# Designing a nanobody against a HEPN domain-containing protein

The target was a HEPN domain-containing protein, with this sequence: MNHHDEASLRSAISRAYYGVFCISRNKKDFKNYKLKKGENIHRIIINKYKNSHDNNEKIVGKYLDDLRRNRNYSDYDEDKTIDFELAQRVLIKTKKILDNLGIKL

The starting nanobody, numbered sequentially along its chain, was: QVQLQESGGGLVQAGGSLRLSCAASGGTFSGFPMGWFRQAPGKEREFVAASSWSGGSTYYADSVRGRFTISRDNAKNTVYLEMNSLKPEDTAVYYCAAAIGFIGFLRDPENIAFWGQGTQVTVSS

Computed backbone of the complex, before any changes:
Amino acid sequence: MNHHDEASLRSAISRAYYGVFCISRNKKDFKNYKLKKGENIHRIIINKYKNSHDNNEKIVGKYLDDLRRNRNYSDYDEDKTIDFELAQRVLIKTKKILDNLGIKL
Amino acid sequence: QVQLQESGGGLVQAGGSLRLSCAASGGTFSGFPMGWFRQAPGKEREFVAASSWSGGSTYYADSVRGRFTISRDNAKNTVYLEMNSLKPEDTAVYYCAAAIGFIGFLRDPENIAFWGQGTQVTVSS
């Protein structure tokens, strides 16, 4: 994969996270939540899922957290290998999130 | 090495038909939403058709709806575009595309993780 293809893949990984994050946030009715000083909406939503009593929601939180870390690597760490194997892992996690949210694709 | 390779392009008269194939190699694409884009000379690459990773959902650009059919054979790691009632304005390089996420990502070329090399389709009047 040349440098241009890697940049496209990095962008796609980041956008995949934002897509499933927005769906997850909307499922918790947080689309219009007004942030207080010092709050991070990603951390709030991820924690709401991770601390849920619903096992499906716990899985959503786990994979959202994992995807958030991968997005950070793909956005900033040029030493990290960005390849098809990472794309597959990200894809699997997005499917797990959607399945556990009850969204059929 | 992962590659998407299009085939089936060529020269065809208006009203004719072509079937494009996109064979994936170096990795399994059965879990990816996949689709087709096209780029005419002097224009931006535009969305044509998309298929969900399950194959159960499809979307088409308004300009091709009713004339083009996307399908996929996950066992062959291949996606197809059957193009009927072709018009000169369908002349373009056609690109296979795969996104990470759900089918809606395929509408925006900036969401595409993997692009094919392209195949030329020319529709003469």

All the structures and effects on binding here came from a prediction model, and none from a laboratory measurement.

## 1. Position 105

We began in the nanobody's CDR3 with F to Y at position 105, a change predicted to impair binding severely. The original ring had rested against the target's R15, A16 and G19, but the model could not place the mutant with confidence. Tyrosine adds just a hydroxyl, so this spot probably lacked room for it, or a partner to hydrogen bond with it. The starting design remained our baseline.

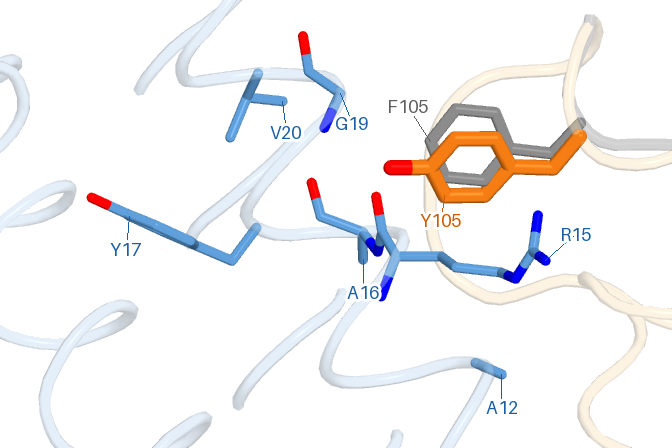
F to Y at position 105, overlaid on the baseline's pose near target R15, A16 and G19, with the old side chain gray, the new one orange and target residues blue. Only one of the repeated predictions is pictured each time, with dashes for its possible hydrogen bonds; the discussion ignores those that don't recur across predictions.

## 2. Position 27

Next came G to P at position 27, in CDR1, and by the model this mutant was less likely to bind. The glycine had only grazed the target's F84, and with proline no reliable pose emerged. Glycine allows backbone angles that proline forbids, which may have mattered to the loop's shape. We kept the baseline.

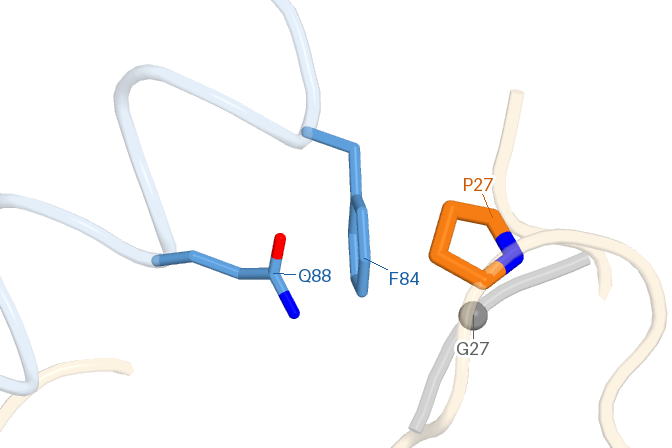
G to P at position 27, with target F84 and Q88.

## 3. Positions 27 and 53

The third mutant combined G to N at position 27 with W to R at position 53, in CDR2. Together they were predicted to impair binding greatly, and neither was kept. The glycine had been at the fringe of the target's F84, while the tryptophan had lain against its K95; the mutant's position was uncertain. Arginine beside lysine could bring charge repulsion, but we could not separate that from the loss of glycine.

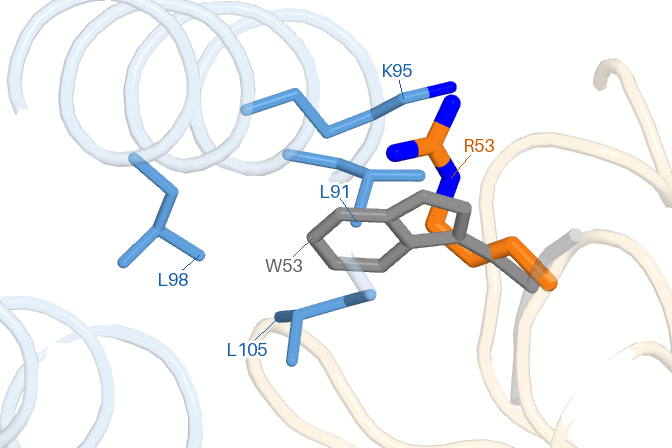
W to R at position 53, overlaid on the baseline's pose near target L91, K95, L98 and L105.

## 4. Position 54

With S to N at position 54, in CDR2, the nanobody was more likely to bind, by the model. Neither of these small polar residues made a lasting contact with the target, so the contacts did not explain the gain. This mutant became the baseline.

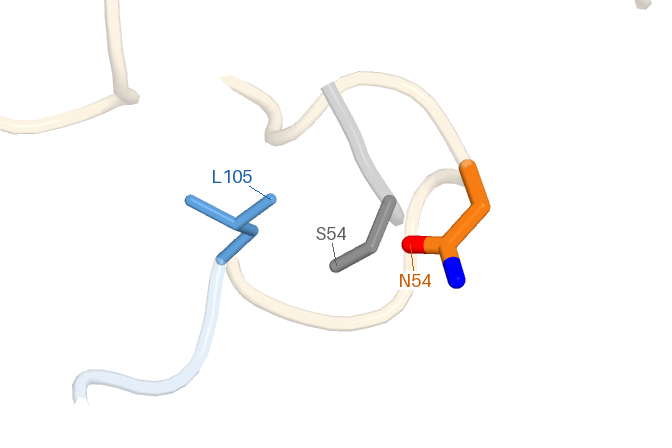
S to N at position 54, with target L105.

## 5. Positions 27 and 112

We then saw G to N at position 27 paired with I to L at position 112, in CDR3. The model made this mutant far less likely to bind. Both original residues had touched the target only lightly, G27 at F84 and I112 at S8 and A12, yet no dependable pose remained. Either change might have been responsible, and both were discarded.

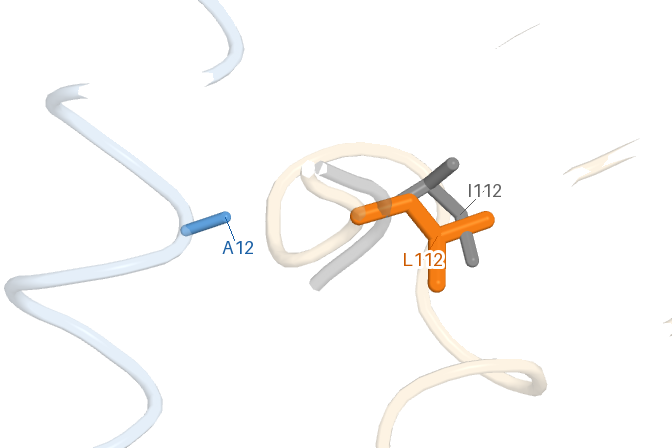
I to L at position 112 in the double mutant, overlaid on the baseline's pose near target A12.

## 6. Position 112

What about I to L at position 112 alone? It was predicted to impair binding severely, so it did not need the change at 27 to do harm. Where isoleucine had brushed the target's S8 and A12, leucine left the model unsure of the whole pose. The two are the same size, but isoleucine branches closer to the backbone, and perhaps that shape supported CDR3. Isoleucine stayed.

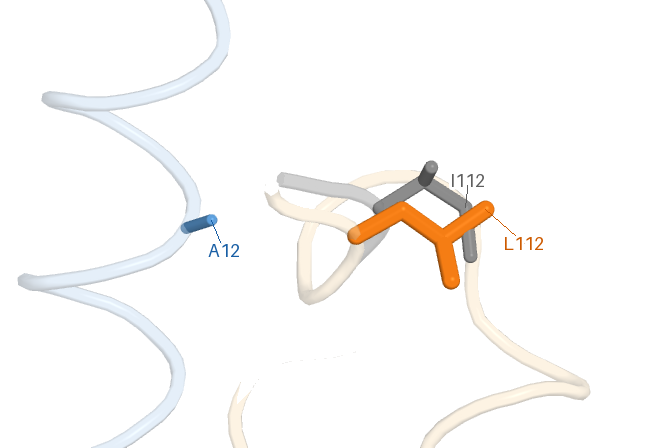
I to L at position 112 alone, overlaid on the baseline's pose near target A12.

## 7. Position 52

In CDR2, S to L at position 52 was predicted to impair binding. Locally it looked attractive: serine had hardly reached the target's L105, and leucine settled against it. Over in CDR3, however, the nanobody's E110 lost a backbone hydrogen bond to the target's R15. The extra bulk may have shifted the nanobody, buying one contact at the cost of another. The baseline stood.

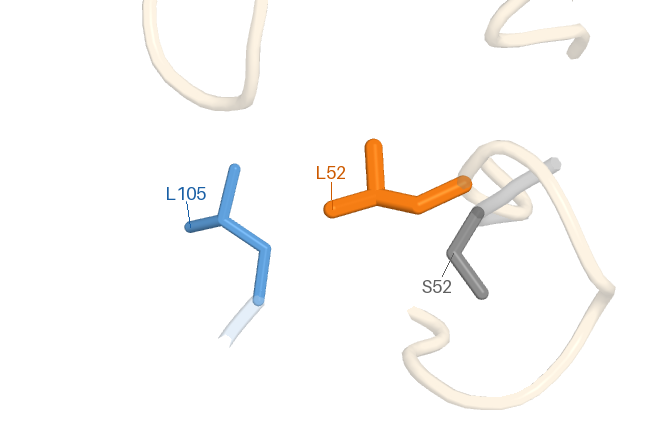
S to L at position 52, with target L105.

## 8. Position 32

The mutant with F to L at position 32, in CDR1, was much less likely to bind, by the model, and was set aside. Phenylalanine had spanned the target's F84, A87, Q88 and L91, whereas leucine gave no trustworthy pose. Leucine is hydrophobic too, so this patch probably called for the breadth of a flat ring.

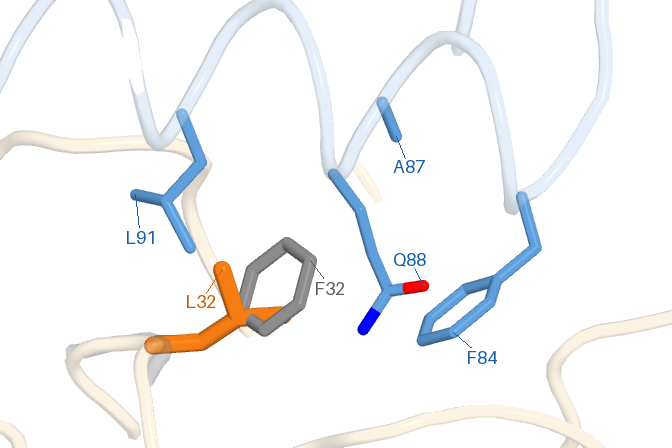
F to L at position 32, overlaid on the baseline's pose near target F84, A87, Q88 and L91.

## 9. Position 29

Nearby in CDR1, F to L at position 29 was predicted to impair binding. The old and new side chains both leaned on the target's F84, so the partner was unchanged. The difference may have lain in the quality of the contact, since leucine cannot offer ring-to-ring packing. We retained phenylalanine.

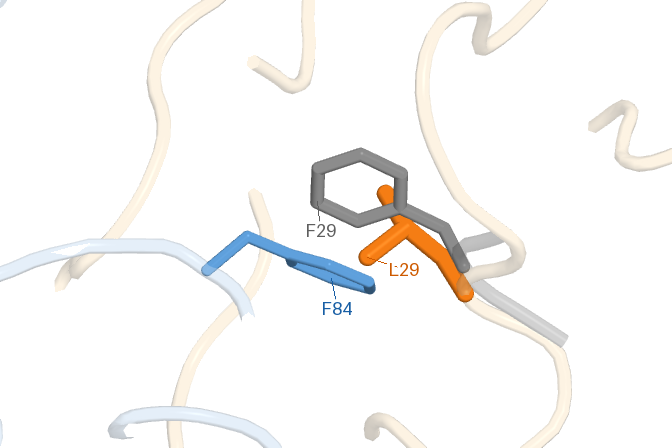
F to L at position 29, with target F84.

## 10. Position 114

Back in CDR3, F to N at position 114 left the nanobody far less likely to bind, by the model. The ring had nestled among the target's L9, F84 and A87, and without it the model found no convincing placement. A short polar amide was presumably poor cover for those hydrophobic residues. The change was dropped.

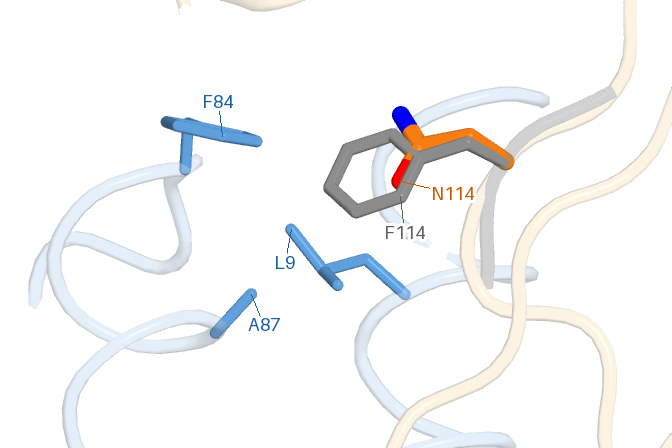
F to N at position 114, overlaid on the baseline's pose near target L9, F84 and A87.

## 11. Position 29

Another mutant carried F to M at position 29, and the model predicted that it would impair binding. Flexible methionine still reached the target's F84, as phenylalanine and leucine had. Both aliphatic replacements had now fallen short, strengthening the inference that the aromatic ring mattered. The baseline was unchanged.

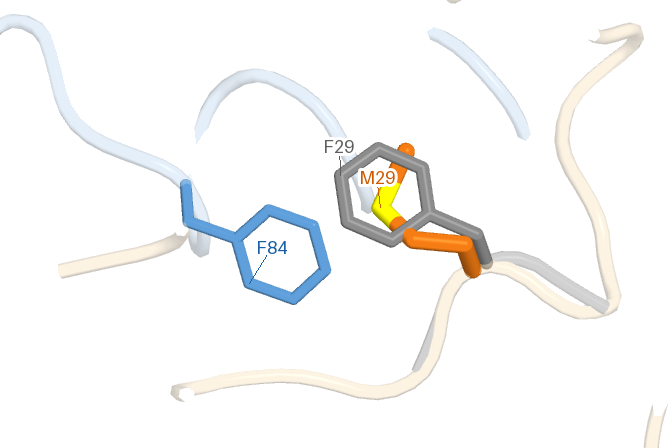
F to M at position 29, with target F84.

## 12. Position 102

F to G at position 102, in CDR3, was predicted to impair binding drastically. Phenylalanine had covered the target's I23 and L98, and the mutant could not be positioned reliably. Removing the side chain probably uncovered that greasy surface and may also have loosened the loop. The ring stayed.

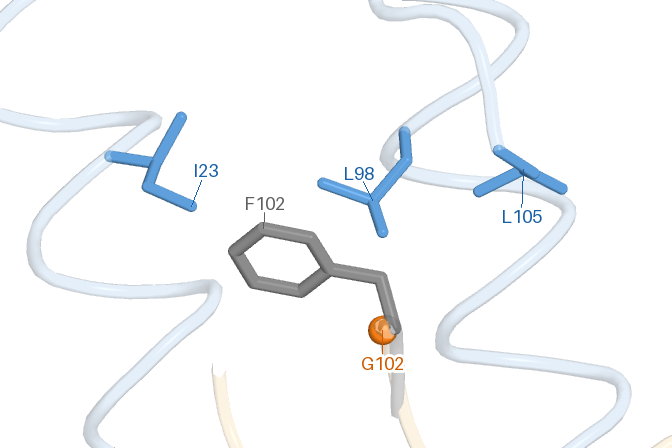
F to G at position 102, overlaid on the baseline's pose near target I23, L98 and L105.

## 13. Position 29

With F to E at position 29, the model judged the nanobody far less likely to bind. Leucine and methionine had at least preserved phenylalanine's contact with the target's F84, but glutamate gave no credible pose. Placing a charge against a nonpolar ring was probably costlier than losing aromatic character alone. We moved on without it.

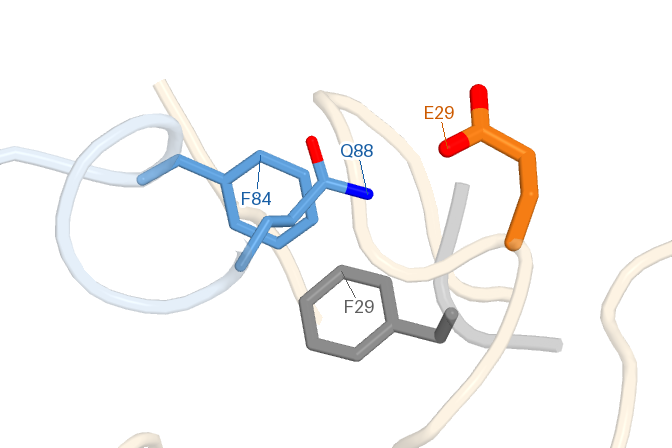
F to E at position 29, overlaid on the baseline's pose near target F84 and Q88.

## 14. Position 113

In CDR3, A to Q at position 113 was predicted to impair binding sharply. Alanine had just skimmed the target's S8, L9 and A12, and with glutamine the pose became uncertain. A light contact need not mean spare room: the longer, polar side chain may have crowded this helical surface. Alanine was retained.

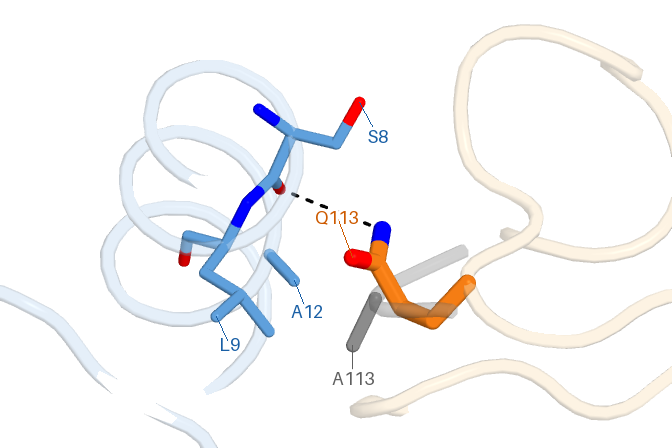
A to Q at position 113, with target S8, L9 and A12.

## 15. Positions 53 and 101

This mutant joined W to F at position 53, in CDR2, with G to A at position 101, in CDR3. The pair was predicted to improve binding. In the current baseline, tryptophan only brushed the target's K95 and L105; phenylalanine sat firmly against K95, whose long carbon chain can suit a ring. Alanine kept glycine's light touch on the target's L91 and T94 and also grazed A16. Meanwhile, the nanobody's F105 gained packing against the target's R15.

A better-fitting ring or a steadier CDR3 could have helped, but neither change was tested alone. Both entered the baseline.

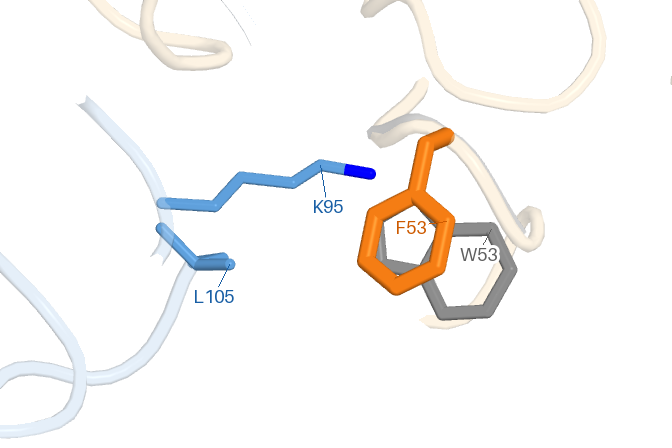
W to F at position 53, with target K95 and L105.

## 16. Position 105

We returned to CDR3 with F to L at position 105, which made the nanobody more likely to bind, by the model. Phenylalanine had lain across the target's R15, A16 and G19, while leucine rested only on A16. But look at the neighbors: the nanobody's F102 gained packing against the target's G19 and V20, and its N111 against R15. A smaller side chain may have let the loop settle closer, which would also fit the earlier result with bulkier tyrosine. Leucine was carried forward.

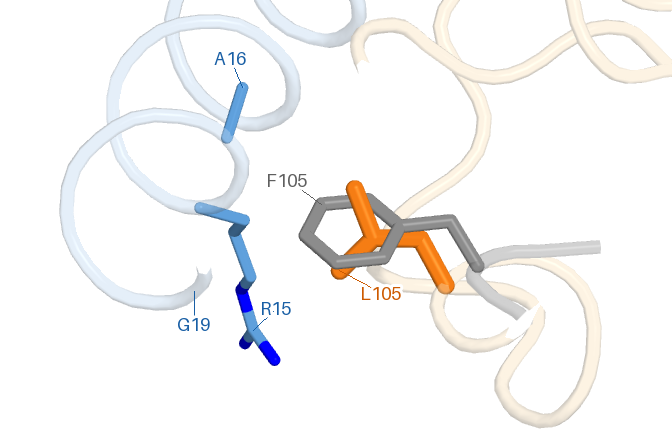
F to L at position 105, with target R15, A16 and G19.

## 17. Position 103

I to A at position 103, also in CDR3, was predicted to improve binding. Neither residue touched the target consistently, so the contacts offered no explanation. Trimming an unused hydrophobic side chain might have helped the loop, though that is speculation. This mutant became the baseline.

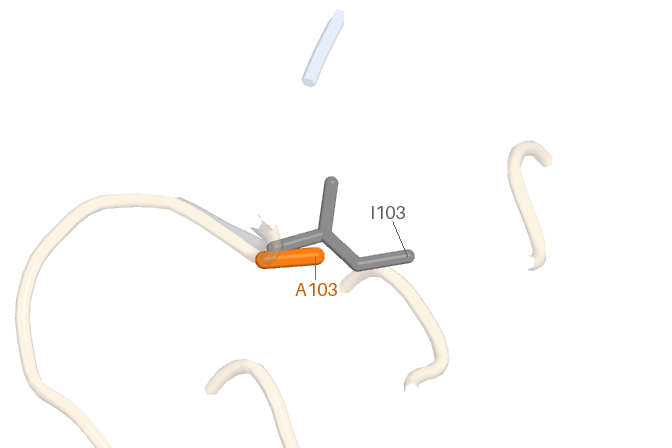
I to A at position 103, with no target residue close enough to be drawn.

## What the predictions favored

That last mutant was the best overall. By the model, it was far more likely to bind than the starting design, and its interface was predicted with confidence. It carried W to F at position 53, S to N at position 54, G to A at position 101, I to A at position 103 and F to L at position 105.

Its sequence was: QVQLQESGGGLVQAGGSLRLSCAASGGTFSGFPMGWFRQAPGKEREFVAASSFNGGSTYYADSVRGRFTISRDNAKNTVYLEMNSLKPEDTAVYYCAAAIAFAGLLRDPENIAFWGQGTQVTVSS

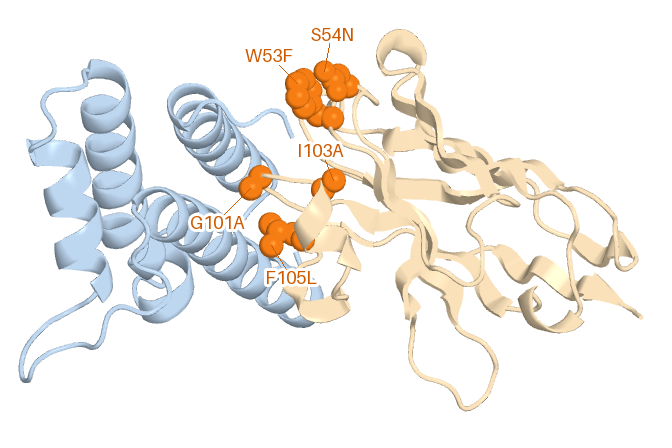
The final complex, with the target pale blue, the nanobody pale orange and the side chains that differ from the start as orange spheres.

So what did this target want? The predictions favored hydrophobic cover for its helices, especially aromatic rings at nanobody positions 29, 32, 102 and 114. F29, F32 and F114 gathered around the target's F84, joined by the framework's V2, while F102 covered the target's G19, V20, I23, L98 and L105. The nanobody's I100, never varied, bridged the helices at A12, I13, A16, A87, V90 and L91. Its F53 and A101, favored as a pair, met the target's K95 and T94, respectively.

The modelled polar anchors, also never varied, were the nanobody's E110, with backbone hydrogen bonds to the target's S11 and R15, and N111, hydrogen bonded to R15. Around this core, the predictions favored keeping G27 and I112, small residues at 52, 103 and 113, asparagine at 54, and leucine over either ring tried at 105. They argued against shrinking the key rings, putting polar or charged groups on the hydrophobic patches, and adding bulk simply because a residue touched the target only lightly.